# Interface mutations in a minibinder against a bacterial CoA-binding domain

The target was a bacterial CoA-binding domain-containing protein, represented by a sequence that may cover only one domain. Its site comprised two helical segments and neighbouring loops, mixing nonpolar surface with acidic and basic side chains.

Target sequence: MGARFTNPSEEQIRALLKQVKTIAVVGLSASPSRPSYGVARALRGFGYRIIPVNPTVADVFGEKAYHSLPDLPGPVDLVDVFRESRHVAGLVDECISLKVPALWLQDGVLDEAAALRAREAGLTVIMDRCIYRDYARLLA

Starting minibinder, 81 residues: SQEATDELRQKTFLLLQQYLRPKEAVAFMKKVLGLPNNPDPNKSYLDNAVEIIEAATPAQLREVRRAFKREHLGIDGDDDQ

Predicted starting complex, target first:
């Protein structure tokens, strides 16, 4: 009887990636060797506007970095998360409060209860997948 | 140069990420580089993969790319493609 989180279908993910224009990347590192940097750079090359959210950096790719989601200057279409799983519950609360339409938890970022809570609140939620890998496979 | 090495790291990681989940990428890199497949249990598989990429020499990164292209894509090339 307990609910179990399952990701949207490939068609739903393809539609989401076609619709989104502005992505906030939580945990976006300024270090080129980190996966968040490489993925965000690739997403910019696909045409997305990337807004870095990381309290430890001033800017990435010429975009001002914000300390947290509540600090963003306006709405975003998707929040992409490169943080340890223990941070997911709090990020979900912020996304719900800010009425973010979509939340993407990258490879290895897992919190089933929080993901279900976000989906119940109306967010489109993807968990434990790489947005770059899905874009390359579904839209390239 | 450091910029060239950083670019090679990014290209290598993105190549593997396109096709492999982190656990698979760790196993593949360790196999190619002759390392024991005993990832650090206190770190995620993604962090384990980052450590391998950051520790690898440019020659090792080119070997990983060459092996991946050959074994998974059927291409007999190197990282300058």

All structures and outcomes were computational predictions, and none was measured experimentally. Each mutant was made from, and compared with, the best binder up to that point, called the working design.

## 1. Binder position 10

Glutamine 10, which lay against target Tyr37 and hydrogen-bonded to Arg41 from the binder's first helix, was mutated to valine. Predicted affinity rose sharply, and the mutant became the working design. Valine touched target Pro32, Tyr37 and Arg41, suggesting that a compact nonpolar group suited these rings and the arginine's hydrocarbon stem.

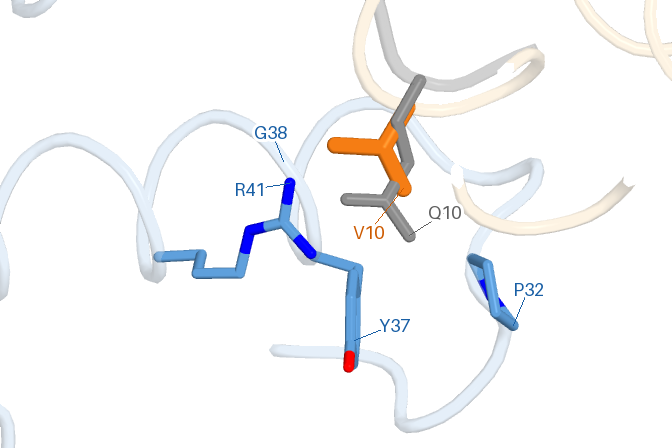
Glutamine 10 (gray, old) to valine (orange, new), with target Pro32, Tyr37, Gly38 and Arg41 in blue. Only one of the repeated predictions is pictured each time, with dashes for its possible hydrogen bonds; the text follows the consensus of the predictions, so the two can differ.

## 2. Binder position 7

Glutamate 7, salt-bridged to target Arg41, was shortened to aspartate. The mutant was less likely to bind, by the model, and was set aside. The bridge survived, although the shorter side chain may have held it in a poorer geometry.

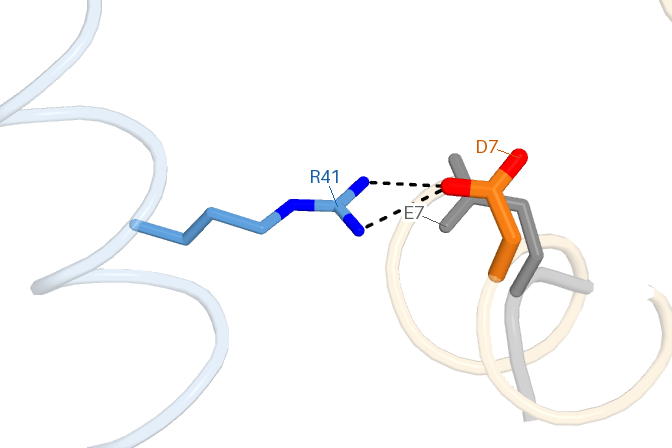
Glutamate 7 to aspartate, beside target Arg41.

## 3. Binder positions 46 and 51

In the third helix, leucine 46 to methionine was combined with glutamate 51 to aspartate. The leucine had touched target Pro35, while the glutamate had no lasting target contact. This mutant was expected to be a stronger binder, and both mutations were carried forward. Methionine still met Pro35 and aspartate remained unengaged, so the contacts neither explained the gain nor assigned it to one mutation.

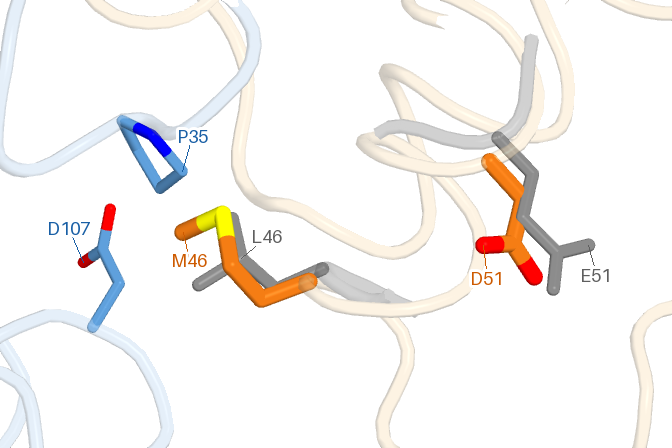
Leucine 46 to methionine and glutamate 51 to aspartate, with target Pro35 and Asp107.

## 4. Binder position 46

Methionine 46, resting on target Pro35, was changed to lysine. Predicted affinity fell steeply, and methionine stayed. Lysine left Pro35 to hydrogen-bond with the target backbone at Asp107, and binder Leu14 lost target Val39. The new bond probably did not repay the cost of placing a charge beside nonpolar surface.

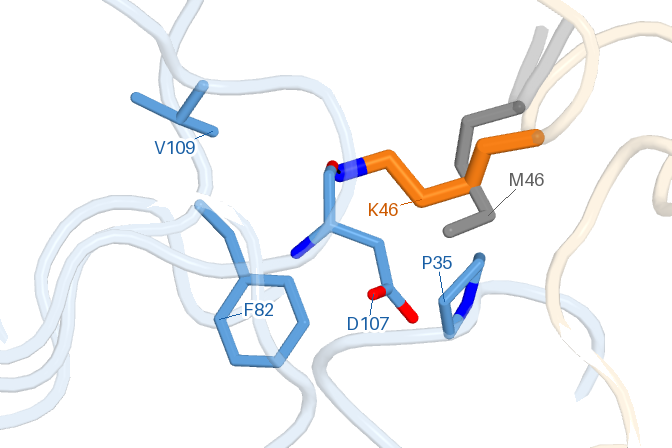
Methionine 46 to lysine, among target Pro35, Phe82, Asp107 and Val109.

## 5. Binder position 21

Arginine 21, in a loop, was mutated to tyrosine. It had formed salt bridges with target Asp107 and Asp128 and hydrogen-bonded to the latter's backbone, while lying near the like-charged Arg133. A weaker binder was expected, so arginine was retained. Tyrosine lay against Asp107 and Arg133, which apparently could not compensate for the lost charge pairing.

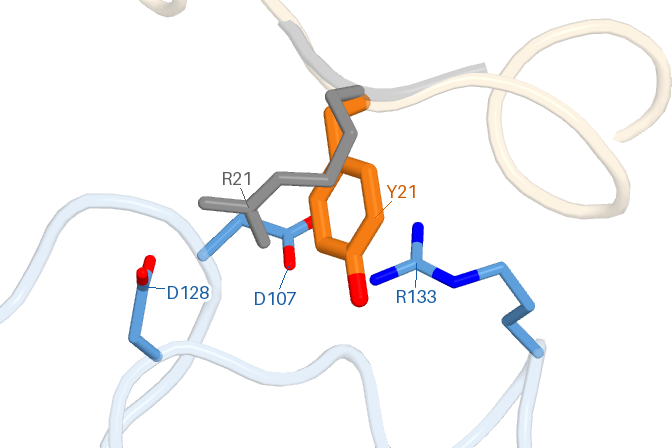
Arginine 21 to tyrosine, with target Asp107, Asp128 and Arg133.

## 6. Binder position 52

Isoleucine 52, a third-helix residue with no persistent target contact, was changed to leucine. Predicted affinity was essentially unchanged, and the working design stood. Leucine also stayed clear of the target, consistent with a conservative exchange outside the interface.

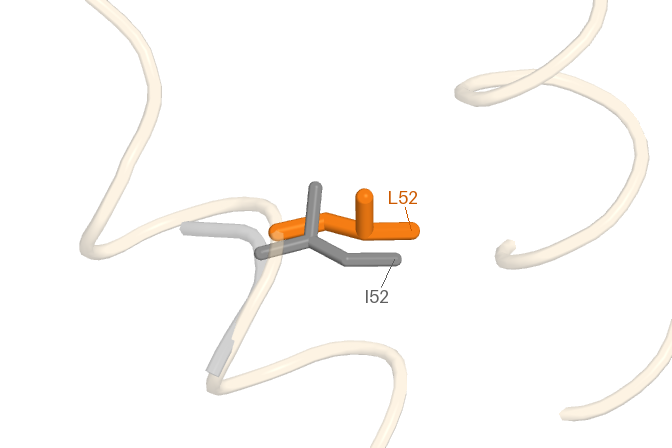
Isoleucine 52 to leucine, with no target residue near enough to draw.

## 7. Binder positions 10 and 50

Valine 10 to phenylalanine was paired with valine 50 to glutamine. The former valine had touched target Pro32, Tyr37 and Arg41, and the latter Arg34. By the model, the mutant was far less likely to bind, and it was discarded. Phenylalanine met target Gly38 and Arg41, while glutamine touched Ser33 and Pro35 and hydrogen-bonded to the Ser33 backbone. Binder Asp6 lost target Pro32, and binder Leu14 lost target Gly38 and Val39, which binder Phe13 took up. The larger ring may have displaced the first helix, but neither mutation was tested alone.

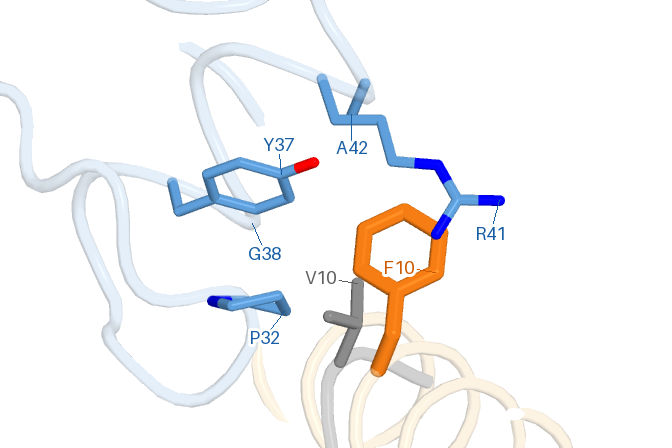
Valine 10 to phenylalanine, with target Pro32, Tyr37, Gly38, Arg41 and Ala42.

## 8. Binder positions 6 and 14

Aspartate 6 to glutamate accompanied leucine 14 to phenylalanine in the first helix. The aspartate had touched target Pro32, and the leucine Gly38, Val39 and Tyr132. Predicted affinity fell greatly, and neither mutation was kept. The binder could not be placed reliably, leaving crowding at position 14 only a possible explanation.

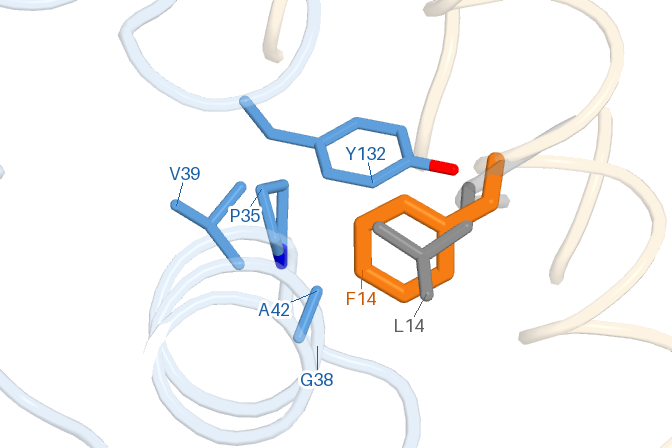
Leucine 14 to phenylalanine, with target Pro35, Gly38, Val39, Ala42 and Tyr132.

## 9. Binder position 46

Methionine 46, the neighbour of target Pro35, was mutated to phenylalanine. The mutant was expected to be a much weaker binder and was dropped. The ring kept Pro35 and reached target Phe82, and binder Gln17 gained target Cys130. These additions did not explain the loss, though a rigid ring may have fitted poorly.

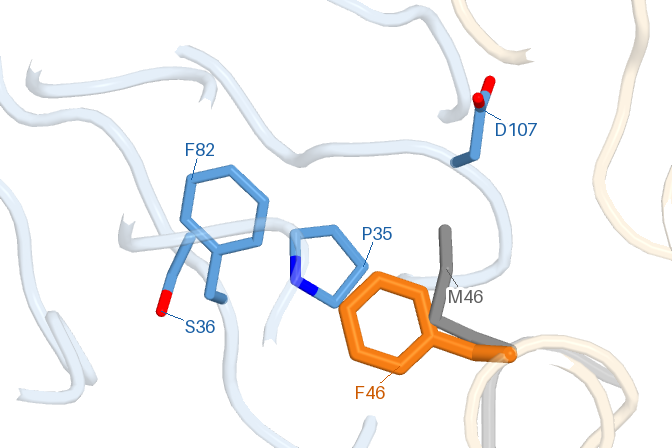
Methionine 46 to phenylalanine, with target Pro35, Ser36, Phe82 and Asp107.

## 10. Binder position 46

Methionine 46, still against target Pro35, was changed to proline. The model found this mutant about as likely to bind, and methionine remained. Proline made no lasting target contact and binder Asp47 lost its bridge to target Arg34, but binder Phe13 gained target Gly38 and Val39. Methionine's contact thus seemed dispensable, perhaps because the first helix compensated.

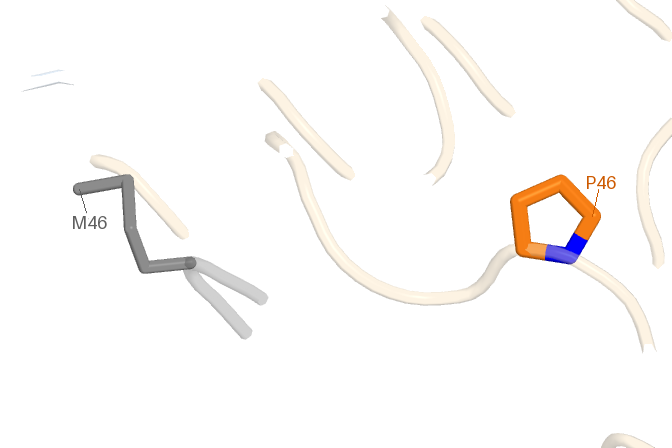
Methionine 46 to proline, with the old binder laid onto the new pose and no target residue close enough to draw.

## 11. Binder positions 6 and 7

Aspartate 6 to glutamine and glutamate 7 to arginine replaced the partners of target Pro32 and Arg41, respectively. Predicted affinity fell sharply, so both acids were retained. No dependable pose emerged. Repulsion between the new arginine and target Arg41 was plausible, but could not be separated from the effect of glutamine.

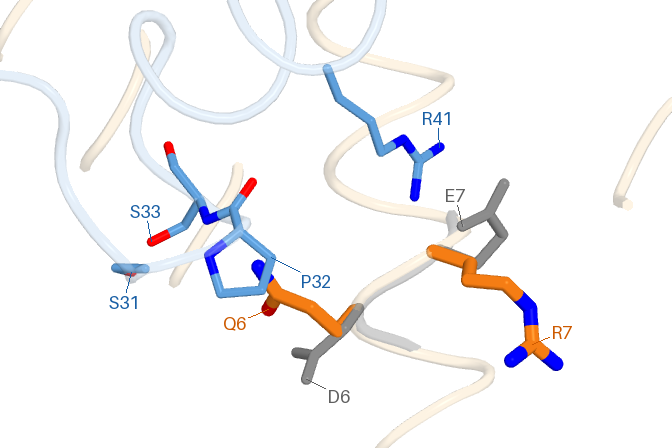
Aspartate 6 to glutamine and glutamate 7 to arginine, laid onto the earlier pose, with target Ser31, Pro32, Ser33 and Arg41.

## 12. Binder position 21

Arginine 21, bridging target Asp107 and Asp128, was mutated to methionine. Binding became much less likely, by the model, and arginine stayed. Methionine touched only target Arg133, to which binder Gln17 and Leu20 lost their backbone hydrogen bonds. As with tyrosine, losing the positive charge probably cost more than was gained by easing repulsion from Arg133.

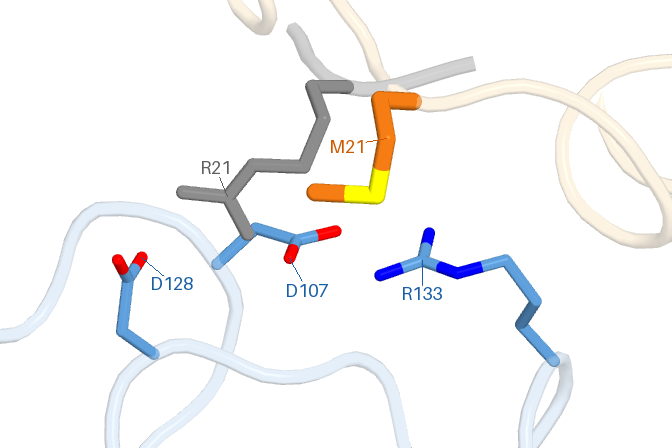
Arginine 21 to methionine, with target Asp107, Asp128 and Arg133.

## 13. Binder position 6

Aspartate 6, in contact with target Pro32, was changed to tyrosine. A far weaker binder was expected, and the mutation was rejected. Tyrosine also touched Pro32, so the contacts offered no explanation. Added bulk or lost negative charge may have mattered.

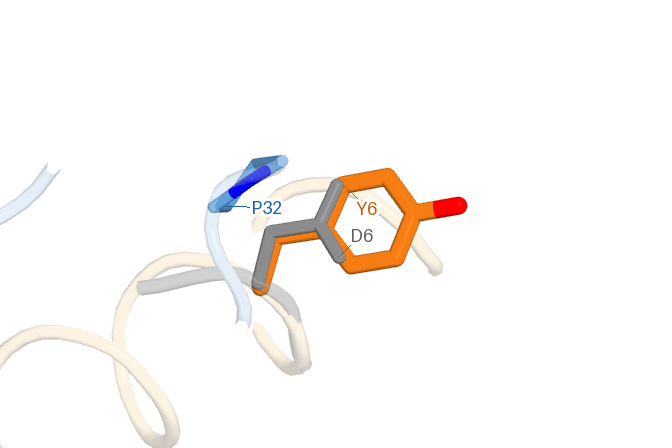
Aspartate 6 to tyrosine, beside target Pro32.

## 14. Binder position 9

Arginine 9, which reached from the first helix to target Ser33, was mutated to leucine. Predicted affinity fell heavily, leaving the working design unchanged. The mutant's placement was too uncertain for contacts to be read, but a long polar side chain may have suited this target loop better.

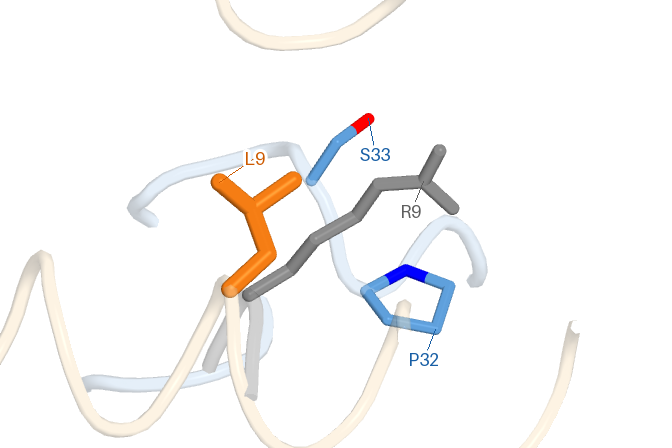
Arginine 9 to leucine, laid onto the earlier pose, with target Pro32 and Ser33.

## 15. Binder positions 13 and 18

Phenylalanine 13 to isoleucine was combined with glutamine 18 to aspartate, both in the first helix. The ring had rested on target Pro35, and the glutamine on Tyr132 and Ala136. The mutant was much less likely to bind, by the model, and was not adopted. It had no trustworthy pose, and the lost ring, the added charge or both could have been responsible.

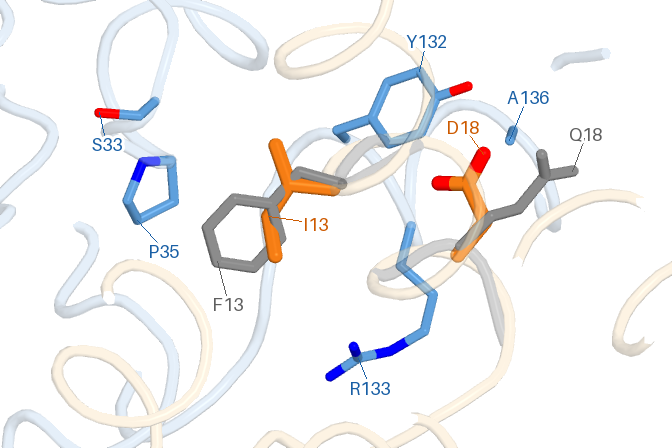
Phenylalanine 13 to isoleucine and glutamine 18 to aspartate, laid onto the earlier pose, with target Ser33, Pro35, Tyr132, Arg133 and Ala136.

## 16. Binder position 14

Leucine 14, seated against target Gly38, Val39 and Tyr132, was changed to tryptophan. Predicted affinity fell steeply, and leucine was kept. No reliable complex was obtained. The space between the target helices was probably too tight for an aromatic ring, consistent with the earlier double mutant carrying phenylalanine here.

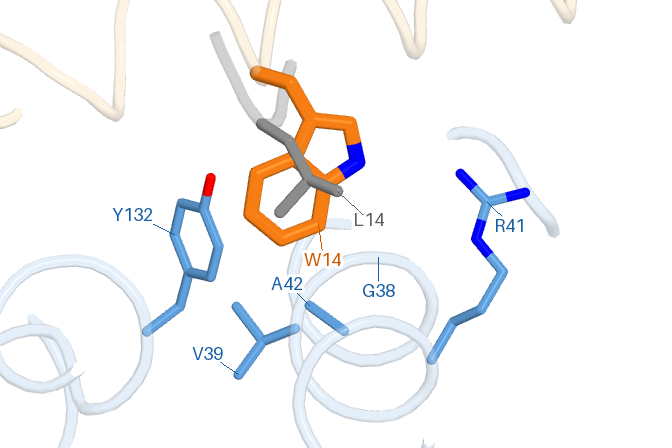
Leucine 14 to tryptophan, with target Gly38, Val39, Arg41, Ala42 and Tyr132.

## 17. Binder position 50

Valine 50, which leaned on target Arg34, was mutated to glycine. The mutant was expected to be a stronger binder and became the working design. Glycine formed a backbone hydrogen bond to Arg34, and binder Leu14 and Gln17 gained hydrogen bonds to target Tyr132 and Asp107, respectively. Losses included the bridge from binder Asp47 to Arg34. Removing the side chain may have let the third helix approach the target loop more closely.

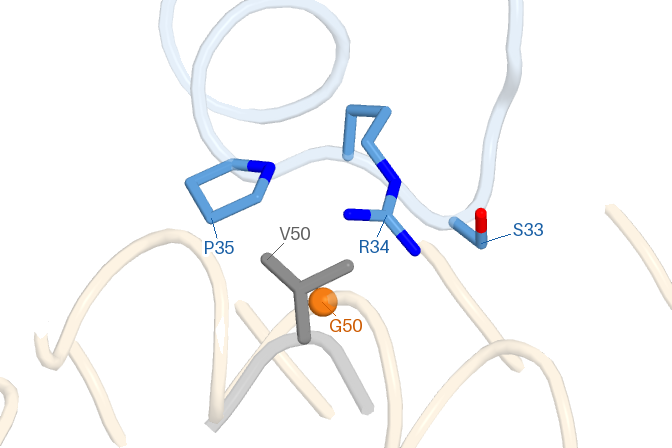
Valine 50 to glycine, with target Ser33, Arg34 and Pro35.

## The resulting design and the target's preferences

Mutant 17 was the best overall, with a confidently modelled interface and predicted affinity far above the start. It carried glutamine 10 to valine, leucine 46 to methionine, valine 50 to glycine and glutamate 51 to aspartate.

Final sequence: SQEATDELRVKTFLLLQQYLRPKEAVAFMKKVLGLPNNPDPNKSYMDNAGDIIEAATPAQLREVRRAFKREHLGIDGDDDQ

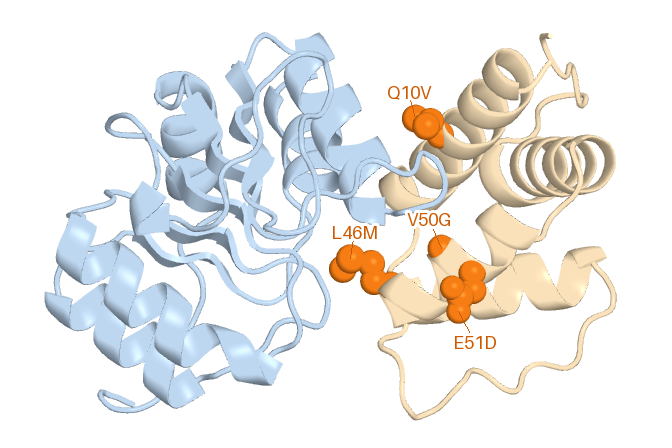
The final complex, with the target pale blue, the binder pale orange and side chains differing from the start as orange spheres.

The predictions favored a first helix presenting aliphatic Val10 and Leu14 to the target surface around Tyr37, Gly38 and Tyr132. Binder Phe13, Gln17 and Gln18 extended this face, though none was mutated alone. Complementary charges were also preferred: binder Glu7 for target Arg41, and binder Arg21 for target Asp107 and Asp128. Binder Asp6 and Arg9 were best retained, for less evident reasons.

In the third helix, the predictions favored glycine at position 50, with binder Asp51 and Glu54 pairing with target Arg34 in the final model. Binder position 46 accepted methionine or proline but penalized lysine and phenylalanine. Elsewhere on the binder, the predictions argued against neutralizing Arg21, shortening Glu7, and placing aromatic bulk at positions 6, 14 and, less certainly, 10.